# A nanobody against an Aphanomyces core-binding domain

The surface this nanobody covers combines helical faces, a loop and an exposed strand near the end of the chain, and it mixes hydrophobic side chains with charged ones. It belongs to a core-binding (CB) domain-containing protein from Aphanomyces. All structures and binding changes here are computational predictions, not measurements.

Target sequence: MSDLRDFTIETARRNRISASTRQGYTSGINQVVKWAKLVGKNHLVMFNSVDQSTVTLNLQVFLYSDFLDFIVWAVRQKSVQVGTLNSYRSAVKSLYKDQNIDLPEEYDTEMKTIFSGIRKTVAQNLQSGDKDYTGEFVIA

Starting nanobody: QVQLQESGGGLVQAGGSLRLSCAVSGIAVSEAYPYWYRQAPGKQRELVAIITTDGVTIYADSAKGRFTISRDNTKNTVYLQMDNLKPEDTAVYYCNARFGRDKYWGQGTQVTVSS

The predicted pose of the binder on its target:
Amino acid sequence: MSDLRDFTIETARRNRISASTRQGYTSGINQVVKWAKLVGKNHLVMFNSVDQSTVTLNLQVFLYSDFLDFIVWAVRQKSVQVGTLNSYRSAVKSLYKDQNIDLPEEYDTEMKTIFSGIRKTVAQNLQSGDKDYTGEFVIA
Amino acid sequence: QVQLQESGGGLVQAGGSLRLSCAVSGIAVSEAYPYWYRQAPGKQRELVAIITTDGVTIYADSAKGRFTISRDNTKNTVYLQMDNLKPEDTAVYYCNARFGRDKYWGQGTQVTVSS
């Protein structure tokens, strides 16, 4: 029998997706946070209001352009795979929903086109064995 | 007061070249996130090129290898060099710049490529 004491508006928002999916989204957000700290953009990061031992993105100041800068940085890292980029987009979109903040429309209107071009470029580099990517990205 | 003004459009034969300029005032181009968009008659506006604050360039599939976005921080100007133009490149080209949460648009410049 489920414990009804665990239902709140916050709990309902978090339970809209599976625990496995939420863990993957948390991992994606942690990569964005790692990038922000690495490049000196600490103003994009805040402590979790419930768990001060963890950090998250401050969506009041985090811009779509900040996400683009992160994606470009991530693609330039040797370890980024094609599917990982879409996971980052999904993780950030989920965070906007968790915090009940309006999603910038570019995530739906532009990002699919940008990722299509990036996906093609990354796939070509993996087939050639070249995992260093420093060039231009194609927007589909 | 922030203003973006495009220039350099015109009529050109297929295979020709044009350089579009976007003169920016009121903000520093070095701190902005410049975009080029275009809109052909009867079509939705589409993204053509982006240059990031760190100078990384991103291009639409149709523009890759033929178009080059750049900026000159000294002249506070963004450029789109368009080479090997095709009739399907005919459109109004718009400069756009993101600065913080603000988005600024130019009035557009017509590019017409005849066969």

Residues are numbered sequentially along each chain, not by an antibody scheme.

## The helical face and its acidic residues

Does the Ile50→Glu/Arg98→Ile variant bind more tightly or more loosely than the starting design? Far more loosely, the model predicts, and it finds no reliable binding position. The binder's Ile50 in CDR2 grazed target Leu68 and Ile114, while its Arg98 in CDR3 formed salt bridges with target Glu106 and Glu110. A charge beside hydrophobic residues could be costly, as could the lost bridges, but the two effects cannot be separated.

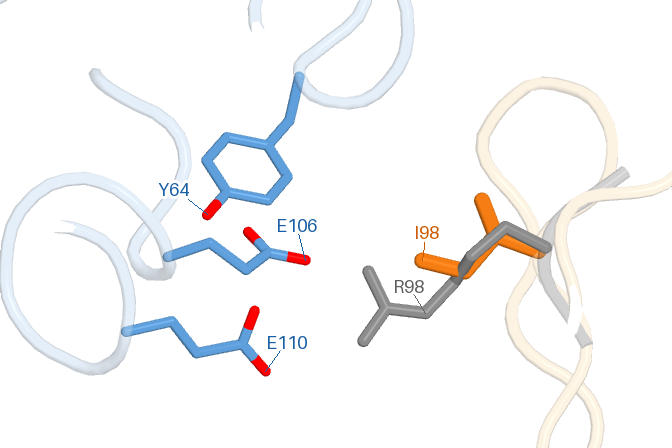
Arg98→Ile laid onto the earlier pose near target Tyr64, Glu106 and Glu110, with the old side chain gray, the new one orange and the target blue. Only one of the repeated predictions is pictured each time, with dashes for its possible hydrogen bonds; the text goes by what most predictions agree on, which may be fewer bonds.

Is the nanobody a worse binder after Val56→Ala? No, it is predicted to bind better. Valine at this CDR2 position rested on target Val72 and Phe137. Alanine rests on Gly135 and Phe137, and the backbone of binder Thr53 gains a hydrogen bond to target Asp69. The smaller side chain may let the loop settle closer. This variant becomes the best design so far.

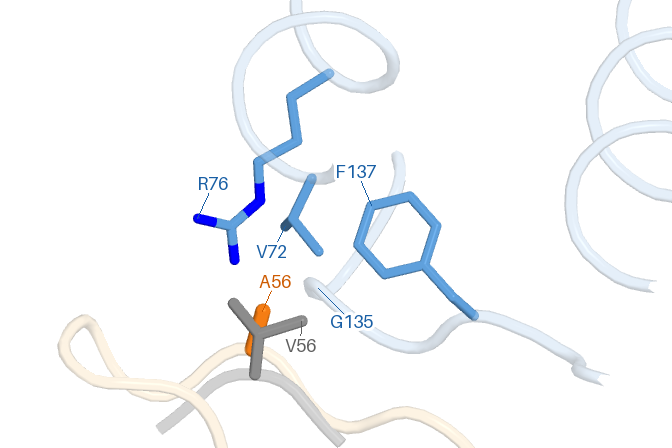
Val56→Ala with target Val72, Arg76, Gly135 and Phe137.

How does Ile50→Val affect recognition of the target? Predicted recognition is essentially unchanged. Isoleucine only brushed target Leu68 and Ile114, and valine still brushes Ile114. With so little contact at stake, one carbon fewer seems to matter little. Ile50 stays.

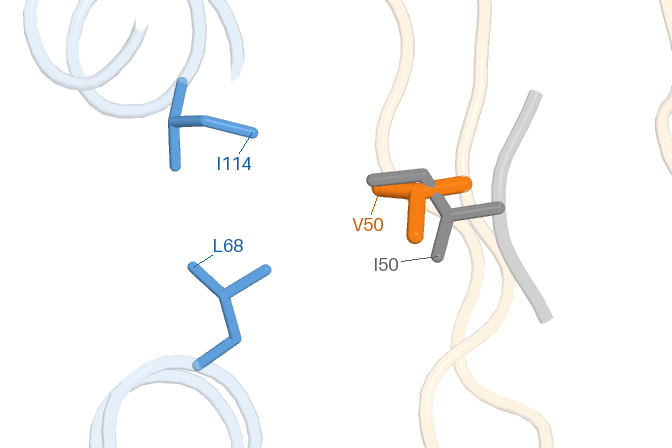
Ile50→Val with target Leu68 and Ile114.

Would Tyr33→Trp bind better or worse than the best design so far? Far worse, by prediction. Both rings at this CDR1 position lie against target Ser65, Leu68 and Asp69, but tryptophan lacks tyrosine's hydroxyl and makes no hydrogen bond to Asp69. Binder Thr53 loses its backbone bond to that aspartate too, and binder Asp54 comes close to it. Trading two hydrogen bonds for a like charge plausibly explains the drop.

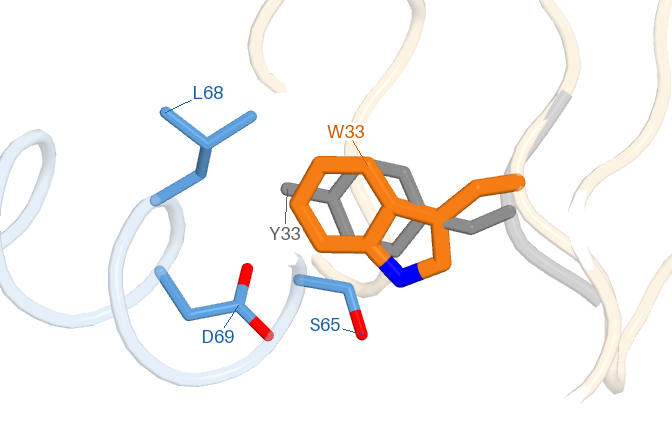
Tyr33→Trp with target Ser65, Leu68 and Asp69.

## CDR2 and the contacts around it

Does Thr57→Val/Arg101→Val enhance affinity, reduce it or leave it alone? It sharply reduces predicted affinity. The binder's Arg101 in CDR3 hydrogen-bonded to the backbone of target Leu59, Gln60 and Phe62 and leaned on Leu63. Valine there merely grazes Leu63. Position 57 keeps its backbone pairing with target Phe137 but loses that with Gly135. Releasing the target's loop looks expensive, though either mutation could contribute.

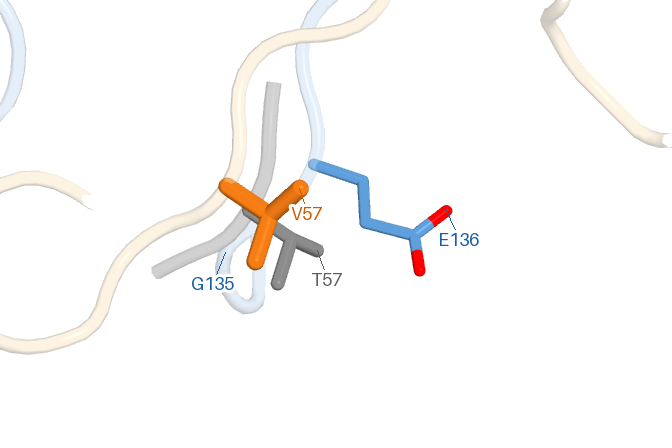
Thr57→Val with target Gly135 and Glu136.

Is the hold tighter or looser with Thr52→Asn/Ile58→Leu? It is expected to be much looser. Binder Thr52 hardly reached target Asp69 and Val72, whereas asparagine hydrogen-bonds to Asp69. However, binder Thr53 loses its backbone bond to the same residue, so the new bond may only displace an old one. At position 58, packing moves from target Phe137 and Ile139 to Ile114 and Ile139. This pair alone cannot show which mutation is responsible.

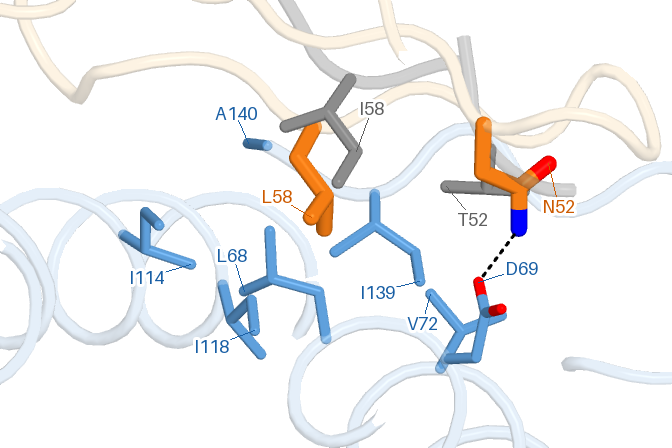
Thr52→Asn/Ile58→Leu with surrounding target residues, including Asp69, Val72, Ile114 and Ile139.

Does Tyr33→Met/Ala56→Leu make a worse binder? Yes, a much worse one in the model. Methionine keeps only the contact with target Ser65, giving up tyrosine's packing on Leu68 and Asp69 and its hydrogen bond. Leu56 reaches target Val72 and Arg76 but leaves Phe137, and binder Asp54 again nears Asp69. Both changes fit the earlier hints that position 33 favors tyrosine and position 56 something small.

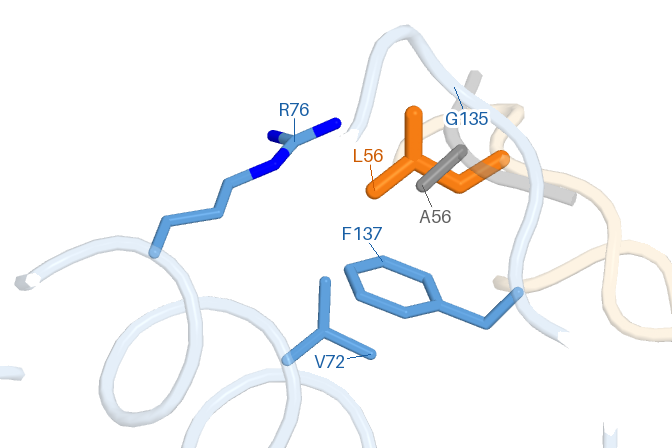
Ala56→Leu with target Val72, Arg76, Gly135 and Phe137.

What happens to recognition with Ile58→Thr/Arg101→Trp? Computed recognition suffers badly, and no dependable pose emerges. Threonine puts a polar group where isoleucine packed on target Phe137 and Ile139. Tryptophan cannot offer the several hydrogen bonds that arginine donated to the target's loop. Either could matter, but there are no trustworthy new contacts to check.

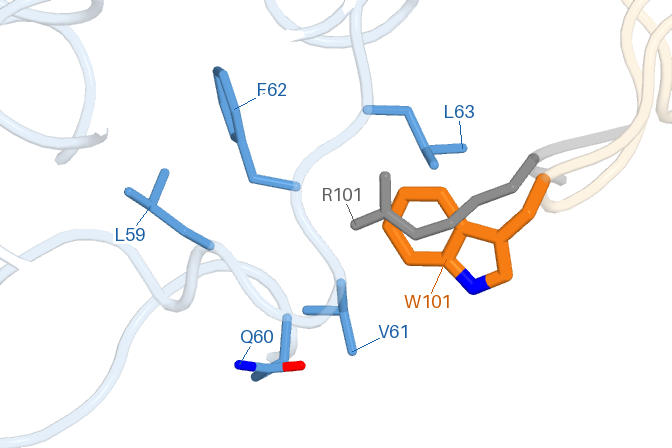
Arg101→Trp laid onto the earlier pose beside the target loop from Leu59 to Leu63.

Would Thr52→Gly/Asp54→Leu fare better or worse than the best design so far? The prediction is far worse. Binder Asp54 formed a salt bridge with target Arg76, and leucine finds no stable partner. Gly52 only grazes target Asp69, and binder Thr53 loses its backbone bond there. New contacts with target Glu110 and Val72 elsewhere apparently cannot make up for these polar losses.

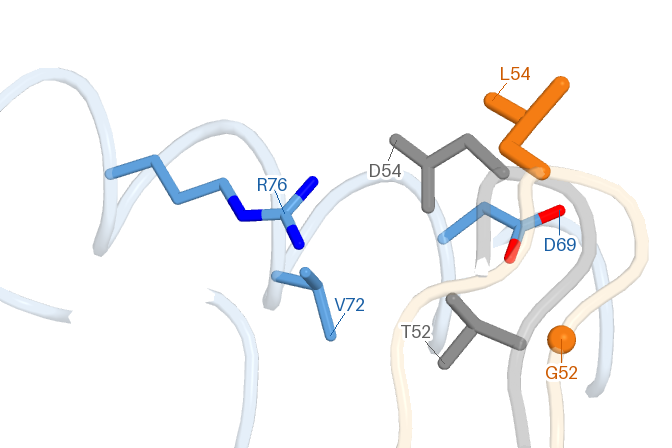
Thr52→Gly/Asp54→Leu with target Asp69, Val72 and Arg76.

Where does Thr52→Ile fall: enhancing, reducing or neutral? It reduces predicted affinity. Isoleucine packs on target Leu68 and Val72, where threonine made little contact with anything. Yet binder Tyr33 loses its own packing on Leu68, so the larger side chain may gain its place at a neighbor's expense.

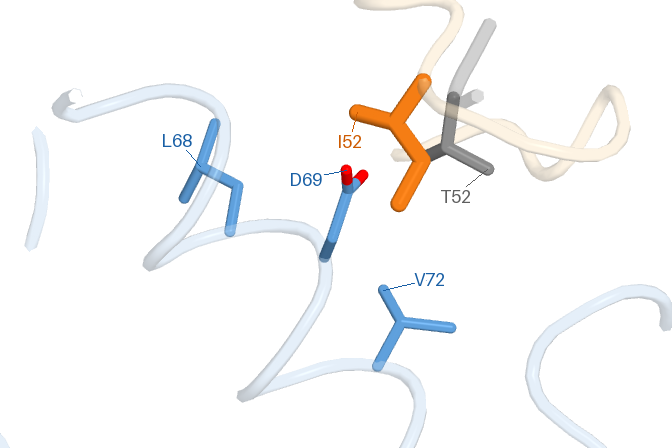
Thr52→Ile with target Leu68, Asp69 and Val72.

Will Ile58→Tyr/Arg101→Phe bind more tightly or more loosely? Far more loosely, according to the model, which cannot place the binder with confidence. Phenylalanine has no side-chain donors for the backbone of the target's loop, and tyrosine may be too bulky where isoleucine met target Phe137 and Ile139. Every replacement of Arg101 has accompanied a large decline, but always alongside another mutation.

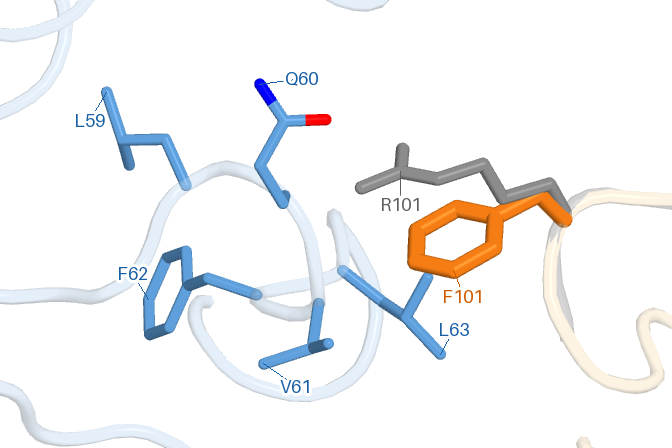
Arg101→Phe laid onto the earlier pose beside target Leu59, Gln60, Val61, Phe62 and Leu63.

## CDR1 against the helices

Is the nanobody any worse for Tyr35→Leu? Yes, it is predicted to bind worse. This CDR1 tyrosine only skimmed target Tyr64, Leu68 and Glu110, and leucine skims Glu110 alone. The bigger changes are indirect: binder Tyr33 loses its packing and hydrogen bond at target Asp69, and framework Leu47 leaves target Ile139. Tyr35 may help position the residues around it.

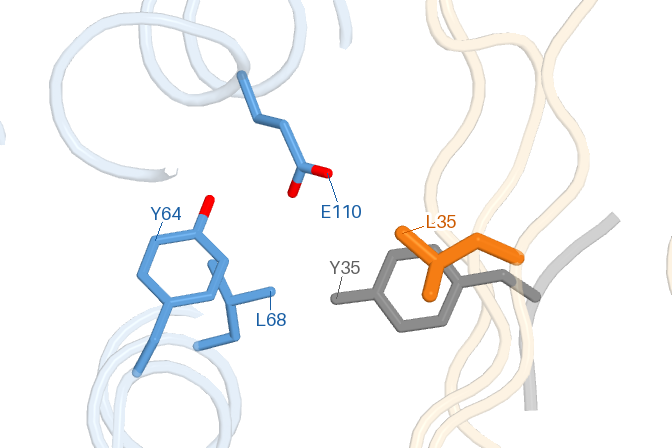
Tyr35→Leu with target Tyr64, Leu68 and Glu110.

## The strand edge and the neighboring helices

What does Ile58→Leu/Tyr59→Val do to recognition? Predicted recognition improves. Leu58 packs on target Ile114 as well as Phe137 and Ile139. Val59 retains tyrosine's contact with target Glu136 and its backbone bonds to Phe137 and Ile139, as suits a residue comfortable in strands. Binder Tyr35 gains a hydrogen bond to target Glu110, while framework Tyr37 loses one.

Leu58 also appeared in the much weaker variant with Asn52, which casts suspicion on the asparagine, although Val59 could be what makes the difference. Both mutations are carried forward in the new best design so far.

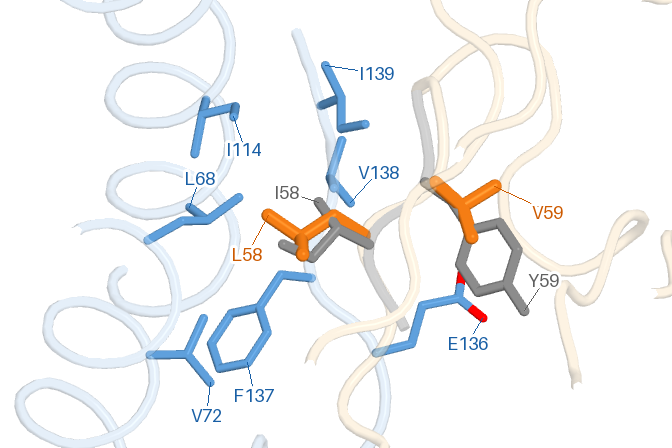
Ile58→Leu/Tyr59→Val with nearby target residues, including Ile114, Glu136, Phe137 and Ile139.

Would Leu58→Trp bind better or worse? Far worse, the model says. Tryptophan contacts target Thr113, Ile114, Glu136 and Phe137 but gives up Ile139, and the whole binder shifts. Binder Leu47 also leaves Ile139, and Tyr35 yields its bond with target Glu110 to Tyr37. The double ring is probably too large to fit without disturbing the interface.

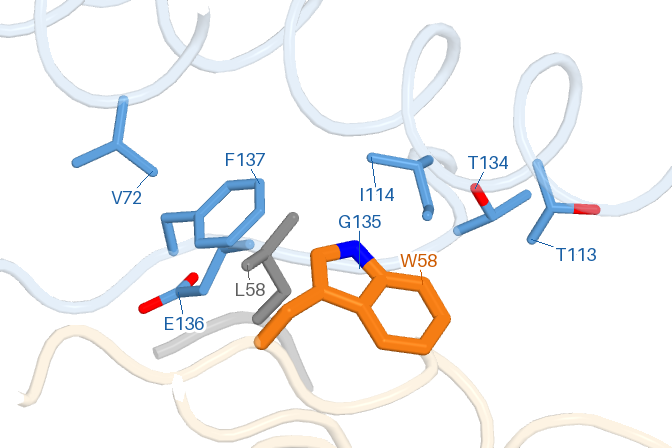
Leu58→Trp with nearby target residues, including Thr113, Ile114, Glu136 and Phe137.

Should Thr53→Val/Leu58→Ile count as enhancing, reducing or neutral? It counts as reducing predicted affinity. Binder Thr53 bonded to target Asp69 through both backbone and side chain. Valine, similar in shape but without the hydroxyl, holds no lasting contact. Ile58 keeps target Phe137 and Ile139 while exchanging Ile114 for Leu68. The lost hydrogen bonds are a likely cost, though the return to isoleucine may contribute.

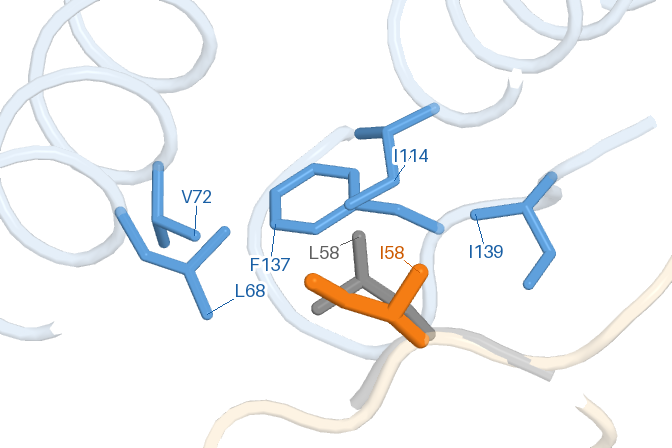
Leu58→Ile with target Leu68, Val72, Ile114, Phe137 and Ile139.

Does Thr57→Met/Arg98→Trp tighten or loosen binding? It tightens predicted binding. Met57 preserves the backbone bonds to target Gly135 and Phe137 and adds packing on Glu136. Trp98 gives up arginine's salt bridges but lies against target Tyr64 and Glu106. Target Glu110 gains a salt bridge from binder Lys103 and a hydrogen bond from Tyr37. Added packing, with the acidic residues still partnered, may explain the gain, though neither mutation can be credited alone. Both join the best design so far.

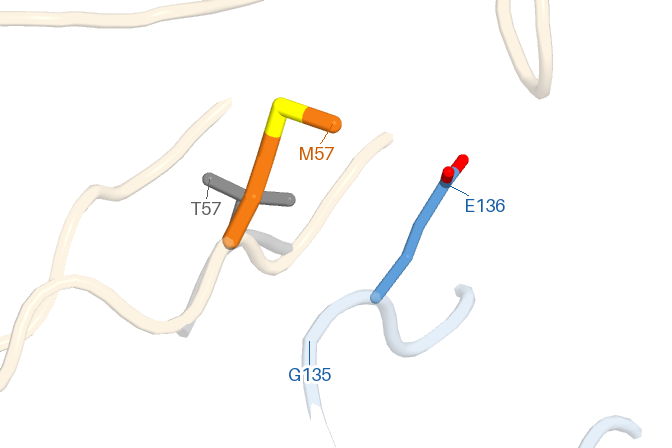
Thr57→Met with target Gly135 and Glu136.

Does Leu58→Phe leave a worse binder? Yes, it is computed to bind worse. Leucine now packs on target Ile114 and Ile139, and phenylalanine adds Val72, Ile118 and Phe137. The wider contact does not explain the decline. As with tryptophan, a rigid ring may simply crowd this space.

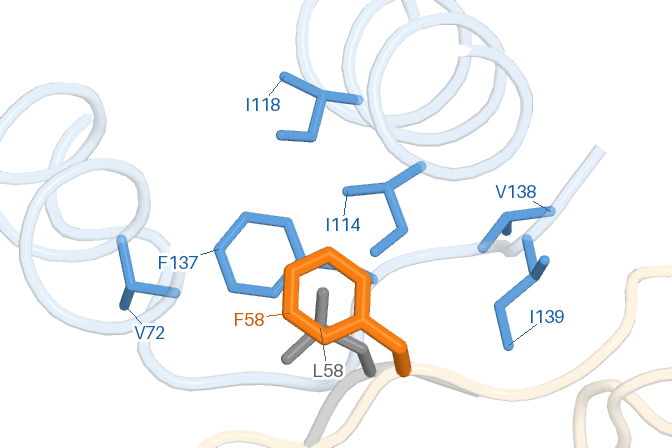
Leu58→Phe with nearby target residues, including Val72, Ile114, Ile118, Phe137 and Ile139.

## What this target wants

The best design overall carries Val56→Ala/Thr57→Met/Ile58→Leu/Tyr59→Val/Arg98→Trp. It is predicted to bind far better than the starting nanobody, with a confidently modelled interface.

Final sequence: QVQLQESGGGLVQAGGSLRLSCAVSGIAVSEAYPYWYRQAPGKQRELVAIITTDGAMLVADSAKGRFTISRDNTKNTVYLQMDNLKPEDTAVYYCNAWFGRDKYWGQGTQVTVSS

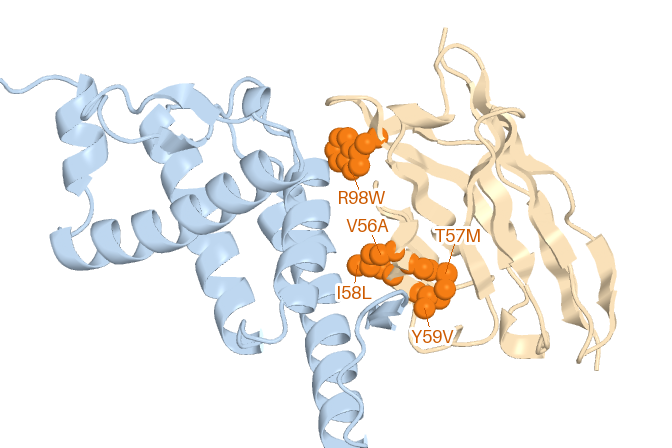
The final complex, with the target pale blue, the binder pale orange and side chains that differ from the start as orange spheres.

Along the target's strand, the predictions favor backbone pairing from binder positions 57, 59 and 61 to target Gly135, Phe137 and Ile139. Methionine and valine serve at 57 and 59, and framework Asp61 adds a salt bridge to target Lys120. Position 56 does best with small alanine, and position 58 with a medium aliphatic side chain such as leucine, between target Ile114 and Ile139.

On the helices, they favor hydroxyl-bearing residues: binder Tyr33 and Thr53 for target Asp69, and Tyr35 and Tyr37 for Glu110. In CDR3, tryptophan suits position 98, at least alongside Met57, while Lys103 pairs with target Glu106 and Glu110. Arg101 appears worth keeping for its hold on the target's loop.

The predictions argue against aromatic bulk at binder position 58, replacing Thr52, stripping hydrogen bonds from target Asp69, and letting binder Asp54 drift toward that like charge. Extra contacts help little when they displace those already in place.